# A helical minibinder on a glycogen-binding domain

The surface this binder covers is built mostly from strands and loops, with aromatic side chains lying among aspartates and glutamates. It belongs to an AMP-activated protein kinase glycogen-binding domain-containing protein from Chloroflexota.

Target sequence: MISGTITESDETDEDWKSQTYVVEVREGFQYFFDLTALDGDVVGVWSPDLGDYIIEVSPSVTTRSVPYVFSEGGKQELFIQSPAPHVPSPFTFKIWSPR

Starting binder, 78 residues: MSEAERILARLEELVEEFEDLVNRRAPAEEIEEIRNKIHATFKEFKKAAKGGVSPEIEERLKKILRKVRRTRFKLMMQ

A model of the two together, with the target as the first chain:
């Protein structure tokens, strides 16, 4: 589990502020992604494996847990992002597998 | 036209449909359905593109993924 804050000093990707995290995953295993926006901002976790956000939270749904299965095992980059006008965006993030 | 390019063209059509649905504030069920199609098509593209693709195809893919991200943001703000 990570607690962090996306801020103005983070990497800019167009109109987004982004932090990169690397995780080691097993192909075919079901993981759960837990994400909470502590201040109710928009926060999402983008995955190159999916070509989209695996999970996102917003003012209307500030905490979520979603299942995900990676198509390839090994090191996976995940980008935790928030729109630049909304930072600082504090969050908690966890990836876990029941088995 | 290669298999990867054919799938990319399909992906481009789906992403354009996704943008249209979001702009028209379509029901959440329709938007979720198109997102699932996009994910499945992207998975097919990765398989077909195993071993690499031309820089032109790579640039088209980057543009599509950028549109997905922008459209997702617009959706979250609605």
């Amino acid at each position: 589990m990570i607690s962090g804050t996306i801020t103005e000093s983070d990497e800019t990707d167009e109109d987004w502020k982004s932090q990169t995290y690397v995780v080691e995953v097993r192909e075919g295993f079901q993981y759960f992604f837990d994400l909470t926006a502590l201040d109710g901002d928009v926060v999402g976790v983008w995955s190159p494996d999916l070509g989209d956000y695996i999970i996102e939270v917003s003012p209307s749904v500030t905490t979520r847990s979603v299942p995900y299965v990676f198509s390839e095992g090994g090191k996976q980059e995940l980008f935790i992002q928030s729109p630049a006008p909304h930072v600082p965006s504090p969050f908690t993030f966890k990836i876990w597998s029941p088995r | 036209m290669s298999e990867a390019e054919r799938i990319l063209a399909r992906l481009e059509e789906l992403v354009e449909e996704f943008e249209d649905l979001v702009n028209r504030r379509a029901p959440a069920e329709e938007i979720e359905e198109i997102r699932n199609k996009i994910h499945a098509t992207f998975k097919e593209f990765k398989k077909a593109a195993k071993g690499g693709v031309s820089p032109e195809i790579e640039e088209r893919l980057k543009k599509i993924l950028r549109k997905v991200r922008r459209t997702r943001f617009k959706l979250m703000m609605q």

Binder helix 2 runs along target residues D49 to D52, while helix 3 crosses the target's W16, W46 and Y53 and the acids around them. All structures and shifts in binding here are computed, with no measurement to confirm them. Each mutant is made from the incumbent, the best design so far, and its changes carry forward only if it takes that place.

## The D49 loop and the aromatic patch

The first mutant combines K46->R and R66->N. Binder K46 forms a salt bridge with target D49 and hydrogen-bonds to its backbone, while binder R66 pairs with target E14. Relative to the incumbent, the predicted association hardly alters. R46 keeps the lysine's contacts and adds a salt bridge to target E72, and N66 only rests against E14, so a gain and a loss may cancel.

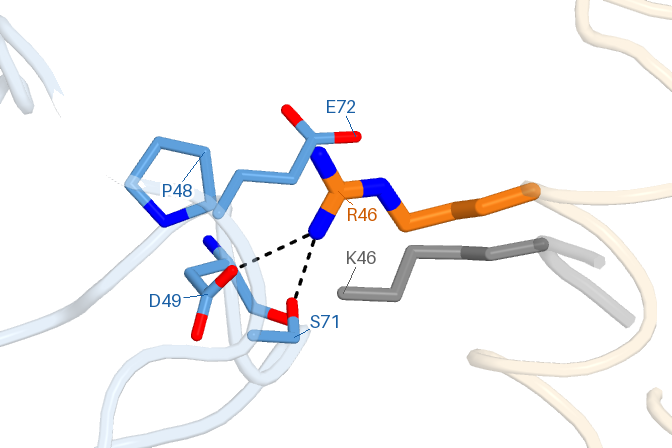
K46->R near target D49 and E72, with the old side chain gray, the new one orange and target residues blue. These views use one predicted model apiece and draw its polar contacts as dashes; only those that persist from model to model count as bonds in the text.

H39->N comes with K46->S. The histidine lies against target L50 and D52 and hydrogen-bonds to the latter, and the lysine holds target D49. The pair is predicted to be detrimental to binding. No reliable bound structure emerges, but the shorter side chains may fail to reach these acids.

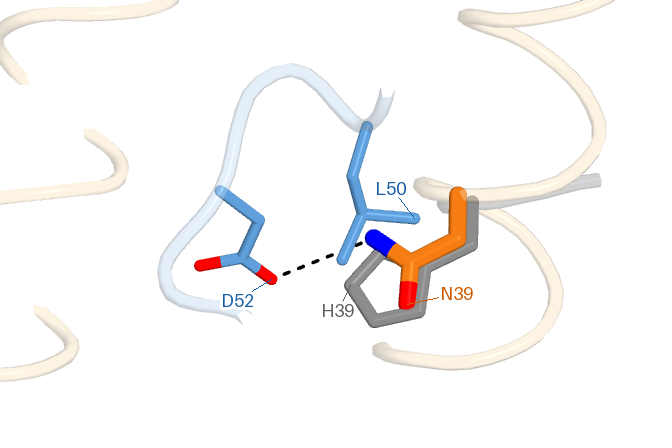
H39->N beside target L50 and D52.

L65->I reshapes a side chain that touches target W46 and G51. In the model, this binder matches the incumbent. Isoleucine loses G51 but still meets the tryptophan, which is apparently enough.

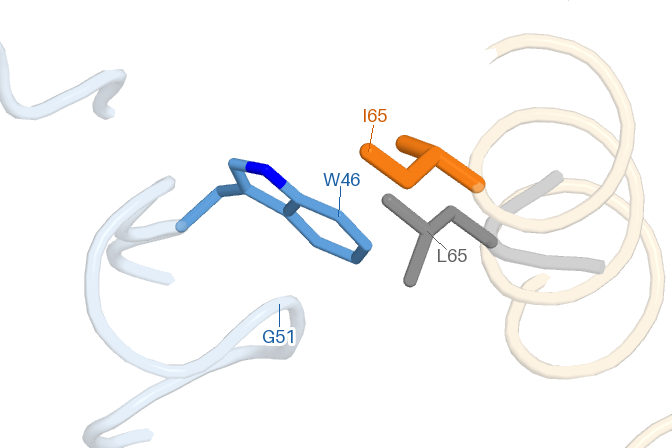
L65->I beside target W46 and G51.

The same L65->I now accompanies R69->Y, replacing an arginine that pairs with target D13 and lies across target W16, W46 and Y53. Predicted binding deteriorates sharply, and the binder cannot be placed with confidence. Since L65->I alone is tolerated, the likely cause is tyrosine, whose large, rigid ring may fit poorly among the aromatics.

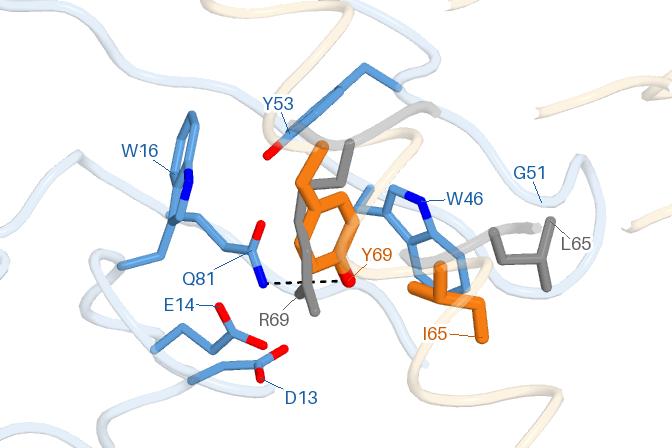
R69->Y and L65->I among target D13, W16, W46 and Y53.

K46->R, at the contact with target D49, is next paired with M77->I, where methionine touches target H86. Computed binding stays level, so the starting design remains the incumbent. R46 retains D49 and hydrogen-bonds to target S71, while I77 leaves H86 and grazes target V42, perhaps an even trade.

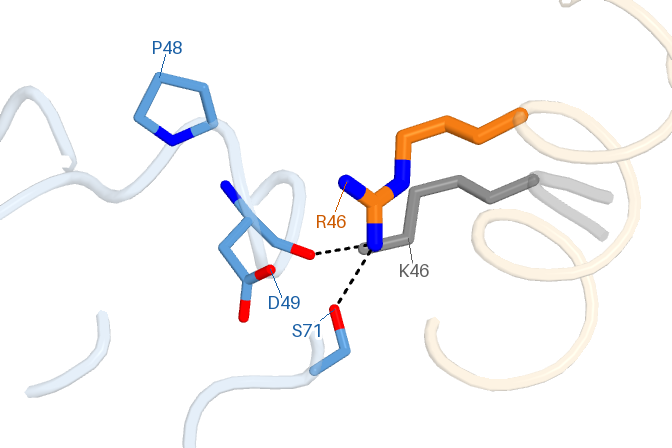
K46->R beside target P48, D49 and S71.

K43->R alters a lysine with no consistent target contact, and its partner R69->H replaces the arginine paired with target D13. Together they strengthen the predicted association, and this mutant becomes the incumbent. R43 forms a salt bridge with target D49, hydrogen-bonds to target Y68 and the backbone of target V69, and touches target S71. H69 gives up D13 but stays among the aromatics, hydrogen-bonding to target Y53 and Q81. The branched tip of arginine plausibly suits the many acceptors near binder position 43, though neither change is tested alone here.

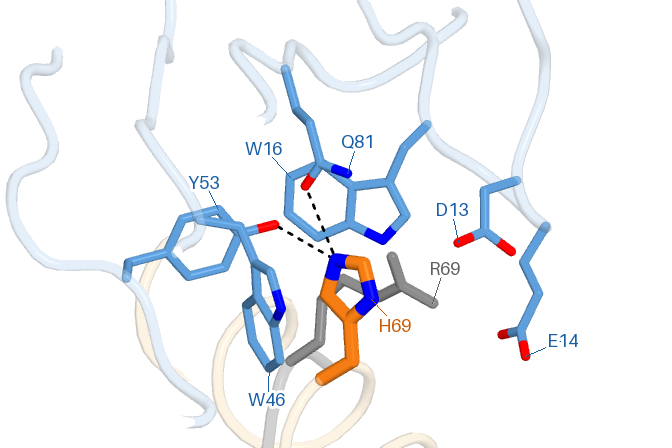
R69->H among target D13, W16, W46, Y53 and Q81.

## Around Y53 and along the P48 to G51 stretch

M76->R replaces a methionine resting on target W16, Y53 and E56. The change is predicted to be severely detrimental, and no dependable complex results. Despite the nearby glutamate, the site probably favors a nonpolar side chain over a bulkier, charged one.

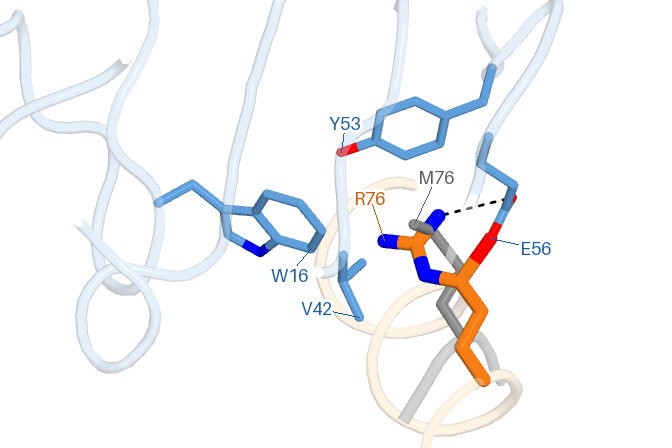
M76->R near target W16, V42, Y53 and E56.

F42->R and K46->E alter the ring covering target L50 and G51 and the lysine bonded to target D49 and S71. The modelled binder greatly underperforms the incumbent. Its placement is uncertain, but glutamate could repel D49, and arginine may substitute poorly for a hydrophobic ring.

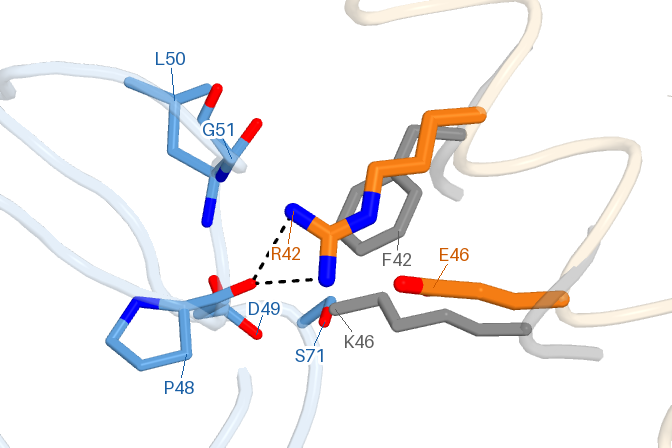
F42->R and K46->E near target D49, L50, G51 and S71.

K46->S alone shortens that same partner of target D49 and S71. Predicted binding deteriorates steeply, leaving no trustworthy structure. Serine presumably lacks the reach and charge to hold the aspartate, and this time the loss belongs to binder position 46 alone.

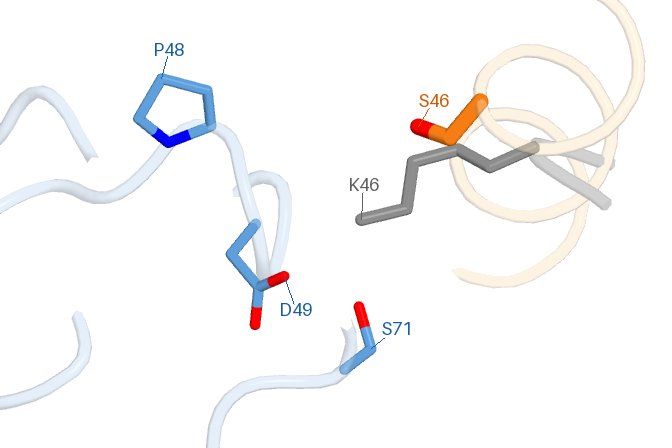
K46->S beside target P48, D49 and S71.

F42->Y adds a hydroxyl to the ring on target L50 and G51, while R72->F replaces an arginine that touches target Y53 and pairs with target D52 and E56. Computed binding rises, and both changes join the incumbent. Y42 keeps its packing and hydrogen-bonds to the backbone of target P48. F72 settles against target W16, Y53 and E56, and binder R35 picks up a salt bridge to E56. Aromatic packing may repay the lost charge pairs, but the hydroxyl could also explain the gain.

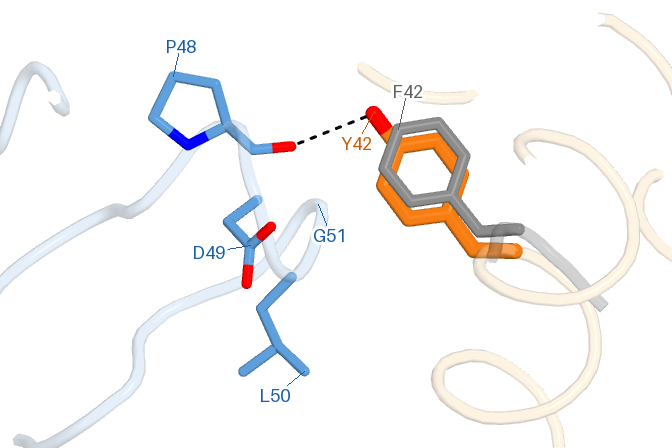
F42->Y beside target P48, L50 and G51.

## The acidic rim and its neighbors

R70->N removes the charge paired with target E14, and F72->H exchanges the ring on target W16, Y53 and E56. Together they greatly weaken the predicted association. N70 only brushes target D15 and W16, while H72 hydrogen-bonds to E56 but loses W16. The new bond seems too little to offset the missing salt bridge and reduced packing.

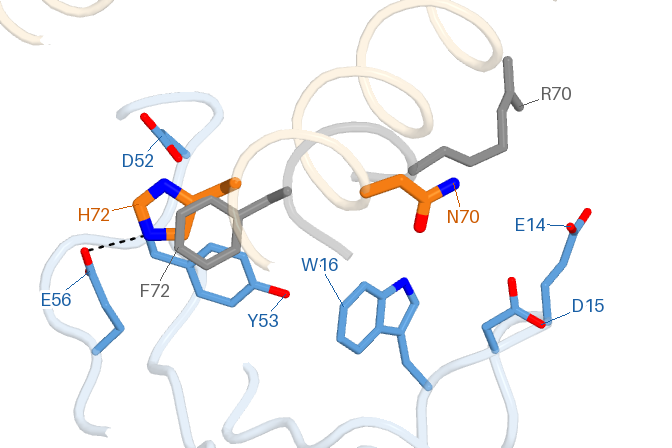
F72->H and R70->N near target E14, W16, Y53 and E56.

R43->Q and K46->L replace the binder residues that engage target D49 and S71. The combination is expected to be highly detrimental to binding. No clear bound arrangement is found, but neither new side chain can balance the aspartate's charge, a likely cause.

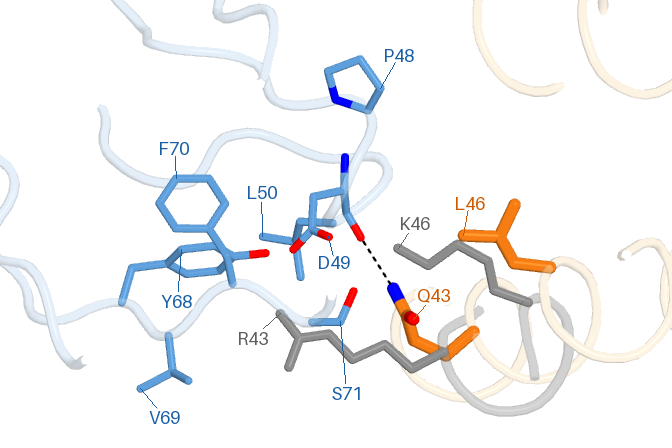
R43->Q and K46->L near target D49, Y68, V69 and S71.

Y42->M changes the tyrosine on target P48, L50 and G51, and R70->W changes the partner of target E14. In the prediction, this binder falls far short of the incumbent. With its position unresolved, the loss of the ring, its hydroxyl or the salt bridge could each be responsible.

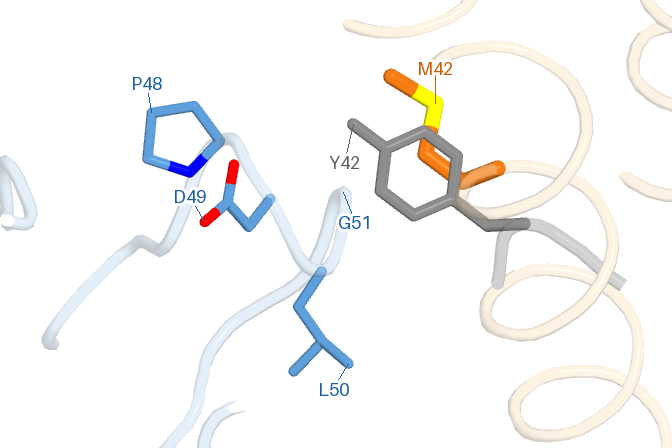
Y42->M beside target P48, L50 and G51.

K46->R now appears alone, at the lysine bonded to target D49 and S71. Modelled binding deteriorates. Arginine keeps D49 and reaches target E72 but drops S71, and binder H69 loses touch with target E14. These contacts do not clearly explain why a change tolerated in earlier pairs is costly here.

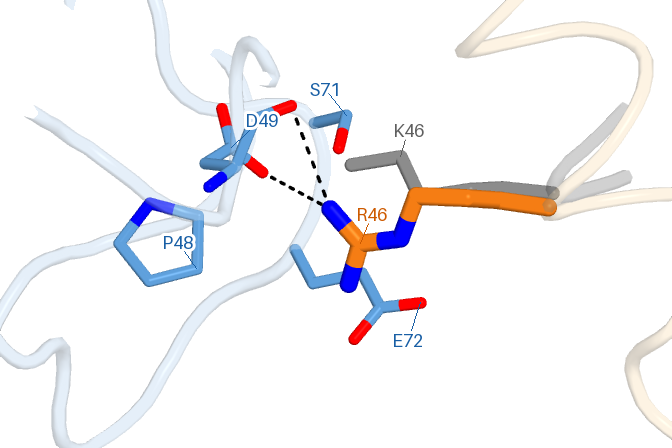
K46->R near target D49, S71 and E72.

R35->V joins K46->R, so the partner of target D52 and E56 changes along with a partner of target D49. Predicted binding falls steeply, with no convincing complex. The drop exceeds that of K46->R alone, suggesting that the charge and reach of binder R35 matter.

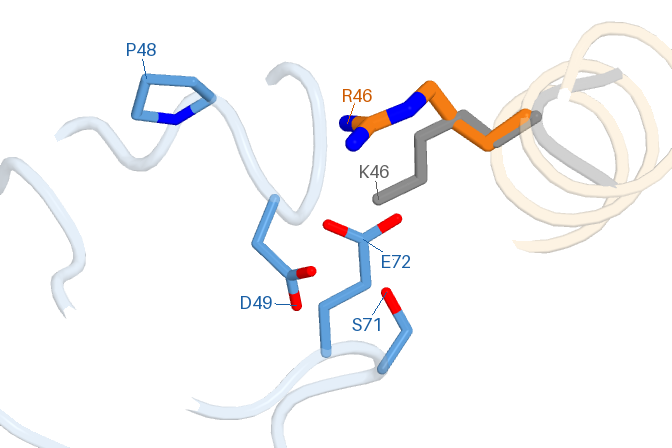
K46->R near target D49, S71 and E72, with the mutant laid onto the earlier design's pose.

## Target W46 and the flanking loops

Y42->E replaces the ring on target P48, L50 and G51, while V68->Y enlarges a valine touching target W46. The computed association weakens greatly. The geometry is unreliable, but glutamate would bring negative charge near target D49, and tyrosine may crowd the tryptophan.

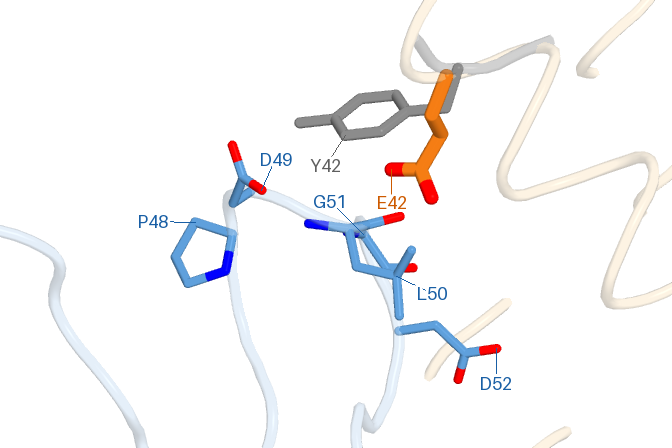
Y42->E near target P48, D49, L50 and G51, with the mutant laid onto the earlier design's pose.

H69->R restores the starting residue where histidine now touches target E14, W46 and Y53. The change is predicted to benefit binding and enters the incumbent. R69 stays on W46 and Y53, regains the salt bridge to target D13 and makes a backbone hydrogen bond to target W16. Arginine probably suits this site by packing on rings while reaching an acid. The earlier gain may therefore have come from K43->R, although the surroundings have since changed.

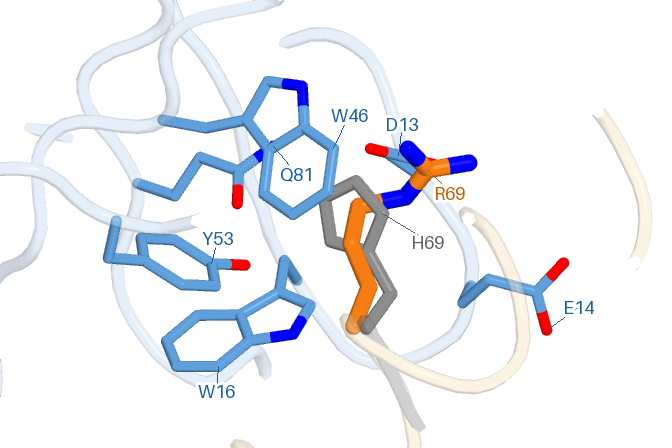
H69->R among target D13, W16, W46 and Y53.

D20->A, at a helix 1 position with no lasting target contact, is combined with K46->R, at the contact with target D49 and S71. The modelled binder roughly matches the incumbent, so neither change is kept. A20 finds no regular partner, and R46 again trades S71 for target E72, apparently to no advantage.

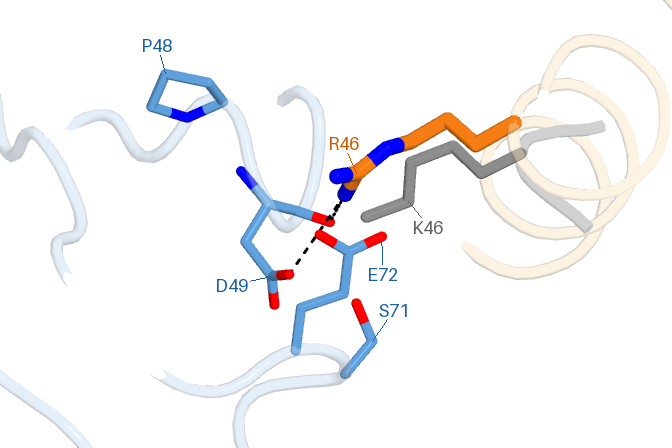
K46->R beside target P48, D49, S71 and E72.

## The whole interface

The best design carries F42->Y, K43->R and R72->F. It is predicted to bind far better than the start, with a confidently modelled interface.

Final sequence: MSEAERILARLEELVEEFEDLVNRRAPAEEIEEIRNKIHATYREFKKAAKGGVSPEIEERLKKILRKVRRTFFKLMMQ

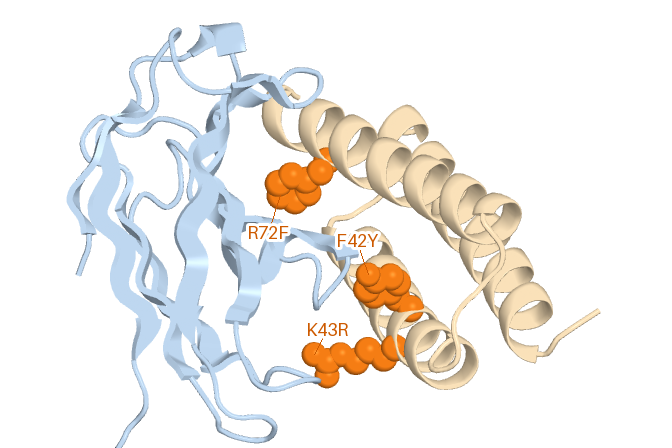
The final complex, with the target pale blue, the binder pale orange and the side chains that differ from the start as orange spheres.

On binder helix 2, the predictions favor long, positive side chains facing the target's acids: R35 toward D52, and R43 and K46 around D49. Between them, they favor binder Y42, which covers target L50 and G51 and bonds to the P48 backbone. Binder H39 adds a hydrogen bond to target D52.

On binder helix 3, they favor nonpolar side chains against the aromatic patch, with leucine or isoleucine at 65, valine at 68, phenylalanine at 72 and methionine at 76. Arginines at 69 and 70 reach target D13 and E14. Several of these preferences rest only on paired changes.

The clearest things to avoid in the binder are serine at 46, arginine at 76 and tyrosine at 69. Mutants that lose the ring at 42 or strip positive charge from 35, 43 or 70 also fare poorly in the predictions. Extra salt bridges are no guarantee, since no mutant with arginine at 46 improves on its incumbent. The predictions favor positive charge at the acidic rim and close packing over the aromatic center.